# Substitutions in a nanobody designed against a Bacteroidota acyl carrier protein

Target, acyl carrier protein from Bacteroidota: MDKSQKLDEVMALALSVPLEEINDDLAYQSIPEWDSMSHMVLMTELETAFGISIETDDMLEMNTMPKVREILQKYGVMQTN

Starting nanobody (VHH), numbered sequentially along the chain: EVQLQESGGGLVQAGGSLRLSCAASGSISSLYLAGWYRQAPGKQREVVAVINSRGNTVYVDSVKGRFTISRDNAKNTVYLQMNSLKPEDTAVYYCNVDSIGPGGRSEWGKGTLVTVSS

Co-folded model of the target and the binder:
């Protein structure tokens, strides 16, 4: 299992949605479960899961699944298979 | 290094129940993610259920309402309660624990076979 699959699992757990909802079209406000309050919870969960501190500017930019993957890659916690 | 050992697999009739256990050789309390995965003959390994360190859970759609994942950090054990089993659930079931970070560790068990007969 690669880190991309693990990220999907963390996203689903943090947003309380089925795993099938986690895809490259998922974005902030594309589903009701991802709103401004749950976004901050999601950022905290990503920090906890990956053991990192995410800068505020980066948290604001992490508003789509591709951006989440891209920014986490910047923090050295994503690997492609 | 944490070593994992699954148990609780076996042969069961459709509609029956099994409880899988995944015992760890060391503490799992700091490992963020734990899960159960399965691999049926000729298929890729797929996620069944995952649980994070806060106790939140998600399931693959095909098992939702029938399976329950839990973790007992005091016993360093992850469980999968499987109810209303179907022949389609036949697979080798693997547990995994993961700290998912830079230098993070992913530890896999050797698997336990579950066979559901019609």
């Amino acid at each position: 299992m690669d880190k991309s699959q693990k990220l999907d699992e963390v996203m689903a757990l943090a947003l309380s949605v089925p795993l099938e909802e986690i895809n490259d079209d998922l974005a902030y406000q594309s589903i009701p479960e991802w709103d401004s309050m749950s976004h901050m919870v999601l950022m905290t969960e990503l920090e906890t899961a990956f053991g990192i501190s995410i800068e505020t500017d980066d948290m604001l930019e992490m508003n789509t699944m591709p951006k989440v993957r891209e920014i986490l890659q910047k923090y050295g916690v994503m690997q492609t298979n | 290094e944490v070593q994992l050992q699954e148990s609780g697999g076996g042969l069961v009739q459709a509609g029956g129940s099994l409880r899988l256990s995944c015992a760890a050789s060391g503490s799992i309390s700091s490992l963020y993610l734990a899960g159960w995965y399965r691999q049926a003959p000729g298929k890729q390994r797929e996620v069944v259920a995952v649980i994070n360190s806060r106790g939140n859970t998600v399931y693959v759609d095909s098992v939702k309402g029938r399976f329950t994942i839990s973790r007992d950090n005091a016993k360093n054990t992850v469980y999968l309660q499987m109810n209303s089993l179907k022949p389609e659930d036949t697979a080798v079931y693997y547990c995994n624990v993961d700290s998912i970070g830079p230098g993070g560790r992913s530890e896999w068990g050797k698997g336990t076979l579950v066979t559901v007969s019609s």

All structures and binding outcomes described here were computed, and none was measured in an experiment.

## Step 1: D98S

D98S, in CDR3, sharply decreased predicted affinity relative to the starting design, which remained the reference. Binder Asp98 had rested against target Lys6 and formed a salt bridge with it, whereas the serine variant could not be placed reliably on the target. Serine is shorter and uncharged, so loss of the charge pairing was a plausible cause.

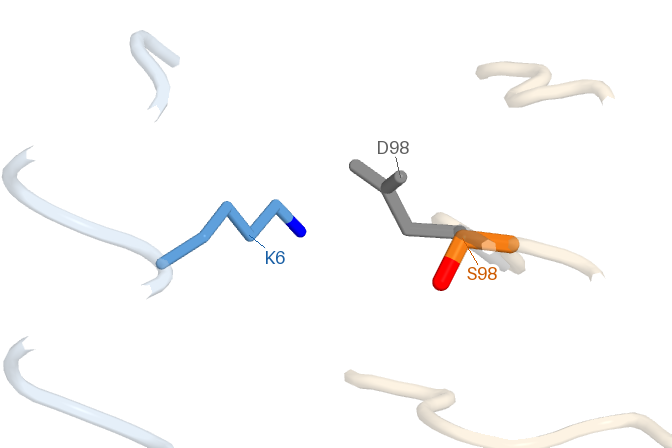
D98S overlaid on the earlier design's pose, with the old side chain in gray, the new one in orange and target Lys6 in blue. The close-ups each come from a single predicted structure, whose polar contacts are dashed; the discussion ignores those that don't recur across predictions.

## Step 2: Y32I

The CDR1 substitution Y32I was expected to hurt binding severely and was discarded. Binder Tyr32 had lain against target Val10, Thr48 and Ala49 while hydrogen bonding to Glu45. With isoleucine, no dependable binding mode emerged. Isoleucine preserves hydrophobicity, but probably could not replace the reach of the ring or its hydroxyl group.

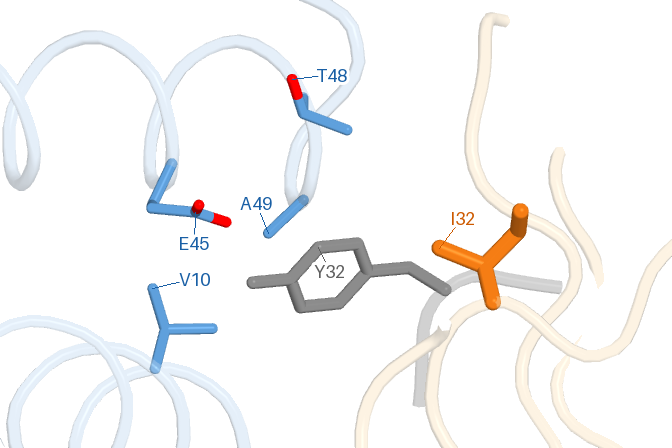
Y32I beside target Val10, Glu45, Thr48 and Ala49.

## Step 3: I100L

Predicted affinity increased with I100L in CDR3, and this variant became the reference. Leucine kept the isoleucine's contacts with target Lys6, Ala49 and Phe50 and added a backbone hydrogen bond to target Lys3. Elsewhere, binder Arg54 gained a hydrogen bond to target Thr48, while binder Asp61 lost its backbone hydrogen bond to target Glu20. Moving the side-chain branch away from the backbone may have let the loop settle better without sacrificing hydrophobic bulk.

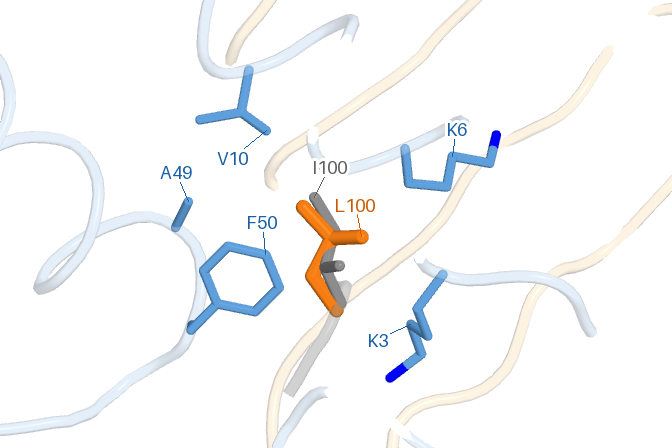
I100L among target Lys3, Lys6, Val10, Ala49 and Phe50.

## Step 4: P102H

P102H, further along CDR3, caused a large decrease in predicted affinity and was not kept. Binder Pro102 had sat against target Val77, but the histidine variant had no well-defined position on the target. Proline restricts the backbone and offers a compact nonpolar surface, and either property could have mattered.

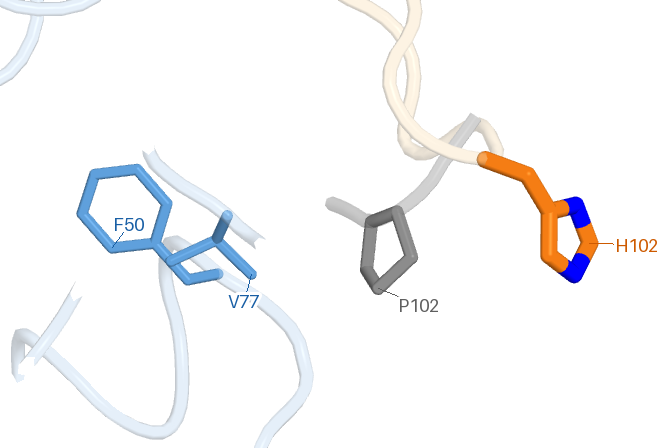
P102H superimposed on the earlier pose, near target Phe50 and Val77.

## Step 5: D98S

Repeated with Leu100 in the binder, D98S was again expected to hurt greatly, and the reference stood. In this reference, binder Asp98 touched target Lys6 without a modelled salt bridge, yet serine still left the complex unresolved. The aspartate's shape or general electrostatic attraction may therefore have counted as well.

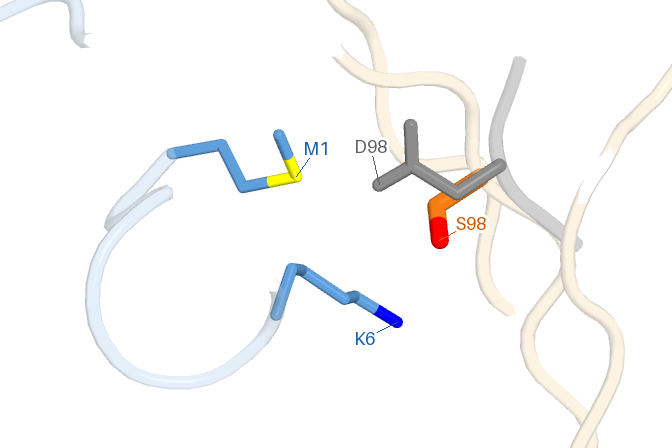
D98S laid onto the earlier pose, with target Met1 and Lys6.

## Step 6: V58A

V58A, in CDR2, was expected to help and joined I100L in the reference. Valine had contacted target Ala12, Leu13 and Leu19, and alanine gave up Leu19. In exchange, binder Tyr59 formed a backbone-to-backbone hydrogen bond with target Leu19, and binder Val60 came against target Leu19 and Glu20. The smaller side chain apparently allowed the adjoining stretch of the binder to approach more closely.

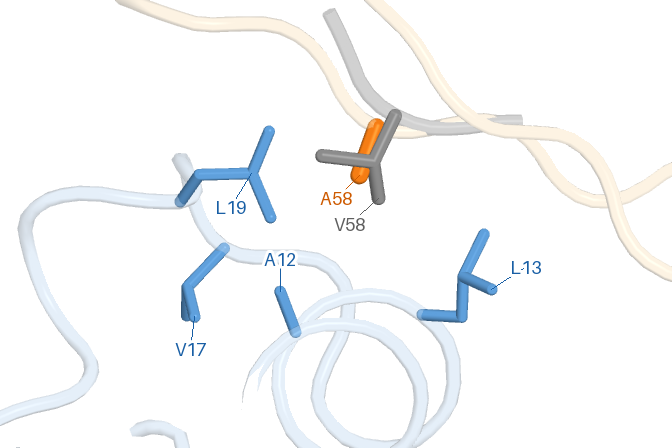
V58A with target Ala12, Leu13, Val17 and Leu19.

## Step 7: P102H

On the I100L+V58A reference, P102H once more decreased predicted affinity steeply and was dropped. Where binder Pro102 had met target Val77, no trustworthy arrangement was found with histidine. The improvement in CDR2 evidently could not offset this change in CDR3.

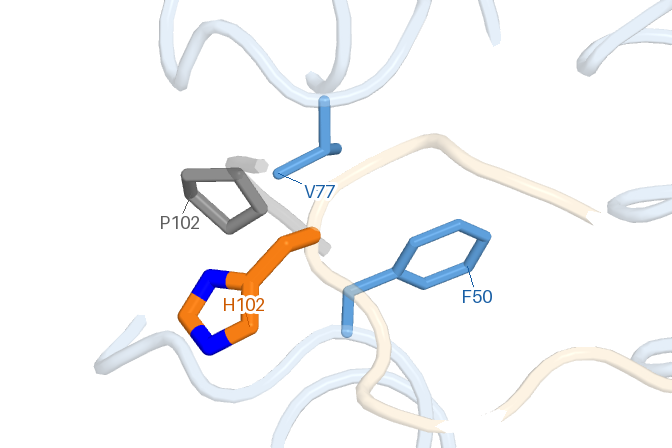
P102H placed on the earlier pose, beside target Phe50 and Val77.

## Step 8: N56Y

The CDR2 substitution N56Y increased predicted affinity, making I100L+V58A+N56Y the reference. Asparagine had only grazed target Leu13, whereas tyrosine lay against both Leu13 and Glu45. Binder Asn52 also gained a hydrogen bond to target Glu45, and binder Asp61 a contact with target Pro18. The broad ring probably covered helical surface that the short amide could not reach.

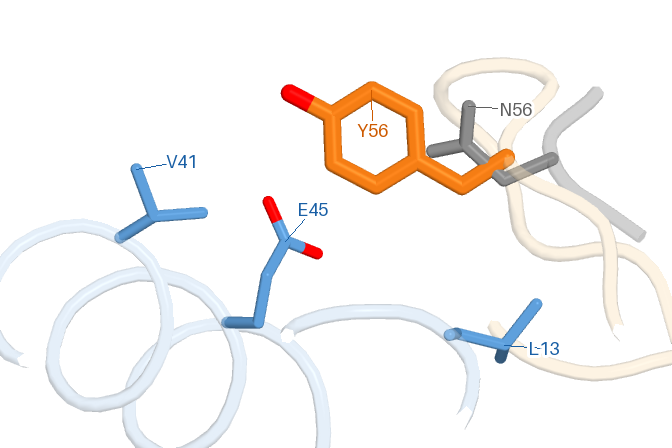
N56Y facing target Leu13, Val41 and Glu45.

## Step 9: D98Y

A large decrease in predicted affinity followed D98Y, which was rejected. Binder Asp98 formed its salt bridge with target Lys6 in this reference, and the tyrosine variant could not be positioned with any certainty. Although aromatic rings can interact favorably with lysine, a bulky neutral ring seemed a poor substitute for the carboxylate here.

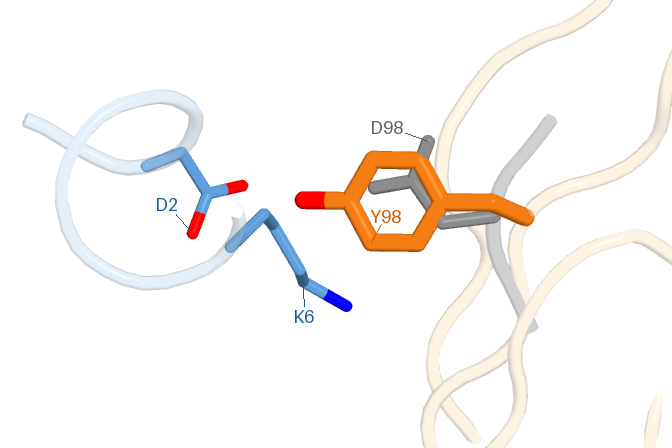
D98Y overlaid on the earlier pose, with target Asp2 and Lys6.

## Step 10: P102H

With Tyr56 now in the binder, P102H was still expected to hurt severely and was set aside. The reference retained the contact between binder Pro102 and target Val77, while the variant yielded no credible complex. The same result in three backgrounds suggested a local cause, though it did not distinguish a need for proline from an intolerance of histidine.

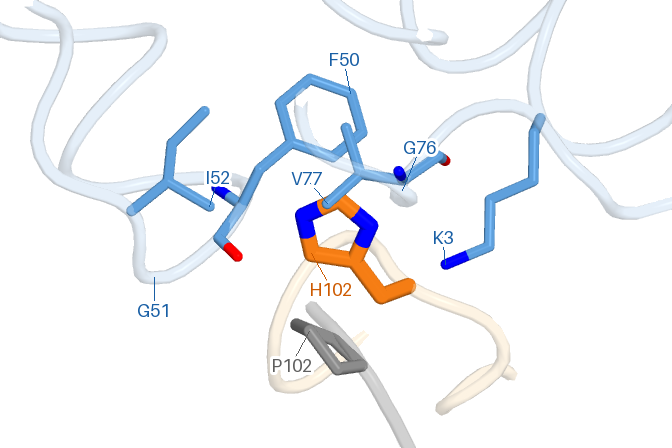
P102H on the earlier pose, amid target Lys3, Phe50, Gly51, Ile52, Gly76 and Val77.

## Step 11: D98P

D98P decreased predicted affinity drastically, leaving the reference unchanged. It removed the carboxylate paired with target Lys6, and the binder's placement became uncertain. Proline might also have distorted CDR3, but the serine and tyrosine results suggested that losing aspartate was damaging enough.

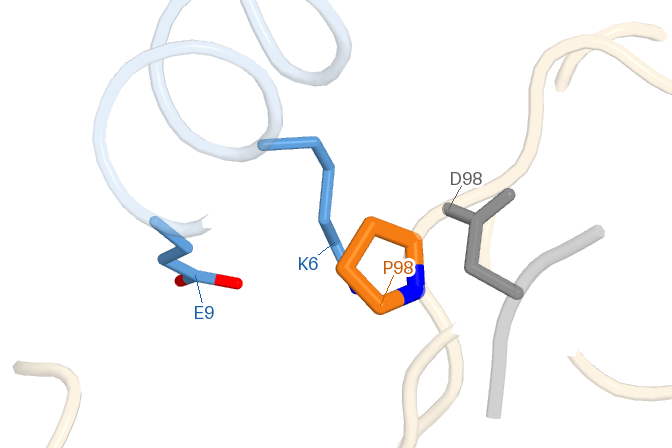
D98P superimposed on the earlier pose, near target Lys6 and Glu9.

## Step 12: Y56F

Predicted affinity was essentially unchanged by Y56F, and the reference kept tyrosine. Phenylalanine made the same contacts with target Leu13 and Glu45. Since the two residues differ only by a hydroxyl group, the earlier gain over asparagine most likely came from the ring.

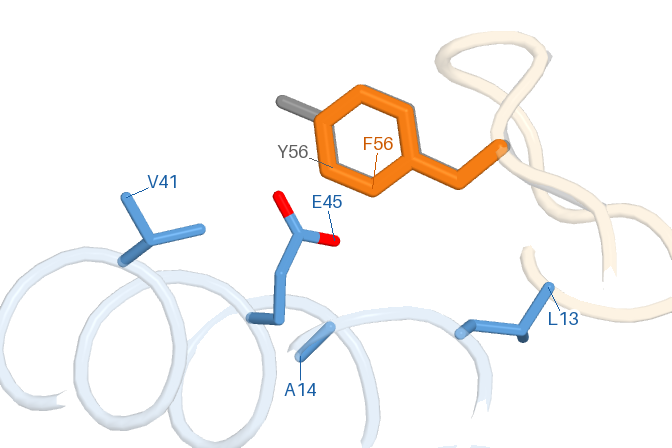
Y56F with target Leu13, Ala14, Val41 and Glu45.

## Step 13: N96S

N96S, at the base of CDR3, was expected to hurt and was not adopted. Asparagine had hydrogen bonded to target Lys6, whereas serine merely brushed target Met1. The hydrogen bonds from binder Tyr37 to target Lys6 and from binder Leu100 to target Lys3 also disappeared, as did the contact of binder Tyr32 with target Val10. Serine was probably too short to hold the lysine, loosening the surrounding network.

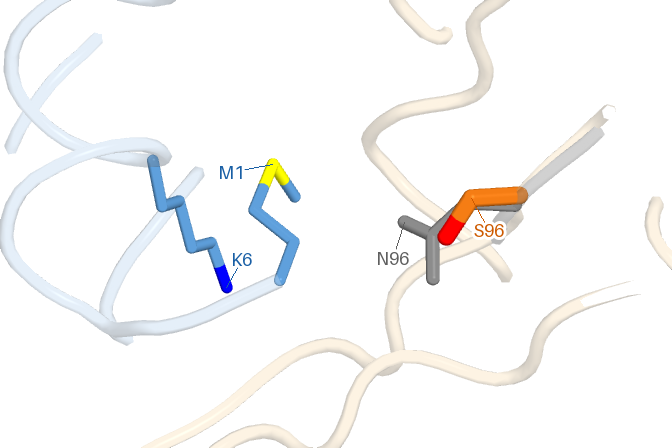
N96S next to target Met1 and Lys6.

## Step 14: D98N

With D98N, predicted affinity decreased sharply, so aspartate was retained. The reference's salt bridge to target Lys6 was no longer possible, and no reliable complex was obtained. Asparagine has nearly the shape of aspartate but no charge, making this the clearest indication that the negative charge itself mattered.

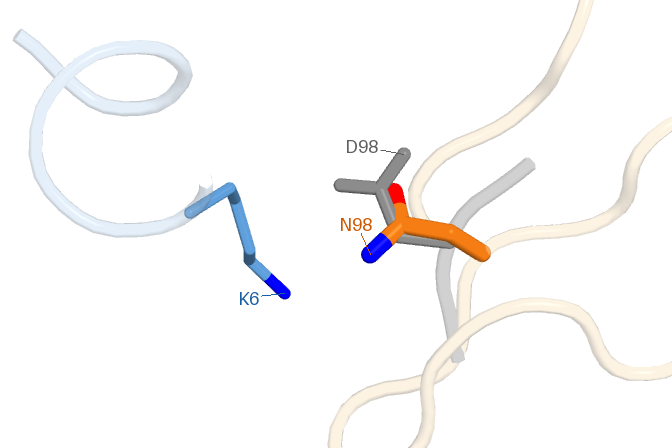
D98N laid onto the earlier pose, beside target Lys6.

## Step 15: R54P

R54P, in CDR2, decreased predicted affinity and was not carried forward. Arginine had lain against target Glu45, formed a salt bridge with it and hydrogen bonded to target Thr48, while proline made no lasting contact. Binder Asn52 also lost its hydrogen bond to target Glu45, and binder Tyr32 and Tyr56 parted from target Val10 and Leu13, respectively. Beyond removing the charge, proline may have reshaped the loop.

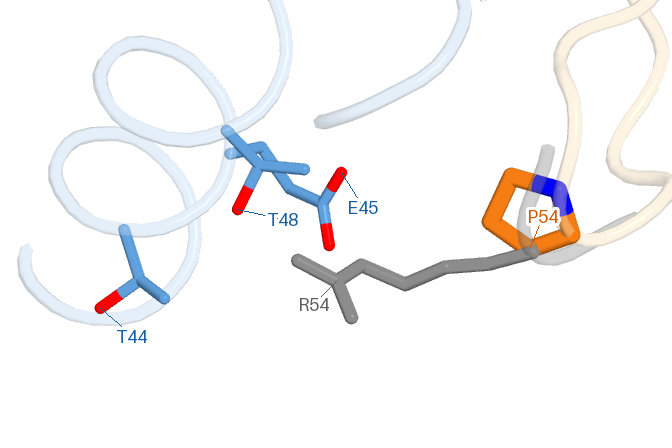
R54P opposite target Thr44, Glu45 and Thr48.

## Step 16: D98I

D98I was expected to hurt binding greatly and was discarded. In place of a complex with binder Asp98 paired to target Lys6, the prediction gave no settled arrangement. Isoleucine could in principle lie along the lysine's aliphatic stem, but it lacked the charge, as had every other replacement tried here.

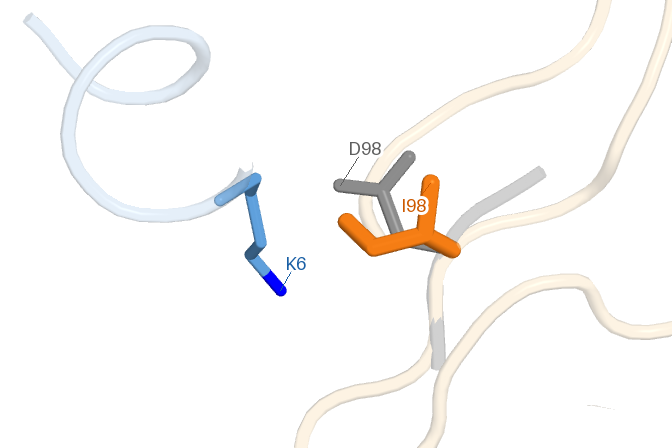
D98I placed on the earlier pose, with target Lys6.

## Step 17: N52K

The CDR2 substitution N52K brought a steep decrease in predicted affinity, and the reference held. Asparagine had touched target Leu13 and hydrogen bonded to target Glu45, but the lysine variant's orientation was unresolved. A nearby glutamate might seem to invite lysine, yet the longer chain may not have fitted, or may have been repelled by binder Arg54.

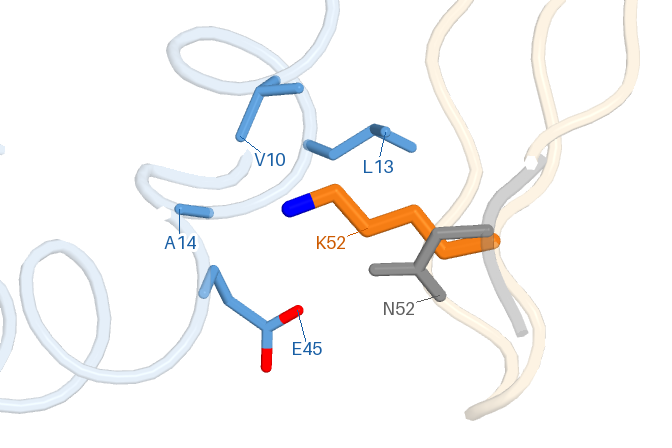
N52K overlaid on the earlier pose, among target Val10, Leu13, Ala14 and Glu45.

## Step 18: T57L

T57L, also in CDR2, left predicted affinity about level and was not retained. Threonine and leucine each made only glancing contact with target Leu13, although binder Val50 lost its own contact with that residue. This side chain appeared to contribute little to the interface.

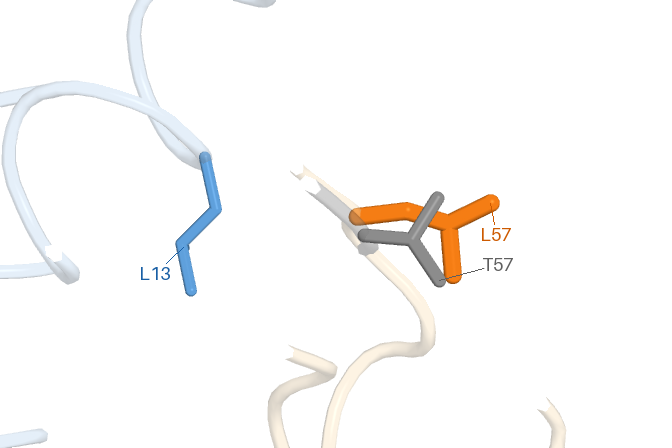
T57L near target Leu13.

## The resulting design: V58A+N56Y+I100L

The best design was the reference established in step 8, and its predicted affinity was far higher than that of the starting nanobody. Its interface was modelled with confidence.

Final sequence: EVQLQESGGGLVQAGGSLRLSCAASGSISSLYLAGWYRQAPGKQREVVAVINSRGYTAYVDSVKGRFTISRDNAKNTVYLQMNSLKPEDTAVYYCNVDSLGPGGRSEWGKGTLVTVSS

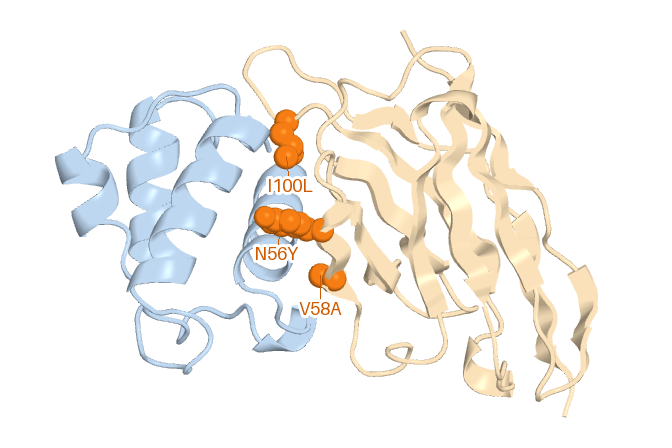
The whole final complex, with the target in pale blue, the binder in pale orange and the side chains that differ from the start as orange spheres.

## What the predictions favor against this target

The predictions favored complementary charges and hydrogen bonds around target Lys6 and Glu45. Lys6 was best met by a negatively charged Asp98 in the binder, supported by hydrogen bonds from Asn96 and framework Tyr37. Glu45 was met by the binder's positively charged Arg54, with hydrogen bonds from Tyr32 and the compact, neutral Asn52.

Around these polar sites, shape appeared decisive. The preferred binder had an aromatic ring at position 56 over target Leu13 and Glu45, leucine at 100 against target Lys6, Ala49 and Phe50, and proline at 102 beside target Val77. A small alanine at 58 seemed to let neighboring residues engage the target loop at Leu19 and Glu20. Binder position 57 accepted leucine without benefit.

The predictions argued most strongly against neutralizing binder Asp98, even with asparagine, and against isoleucine at 32, lysine at 52 or histidine at 102. Shortening binder Asn96 to serine or replacing Arg54 with proline was also expected to hurt, though less severely.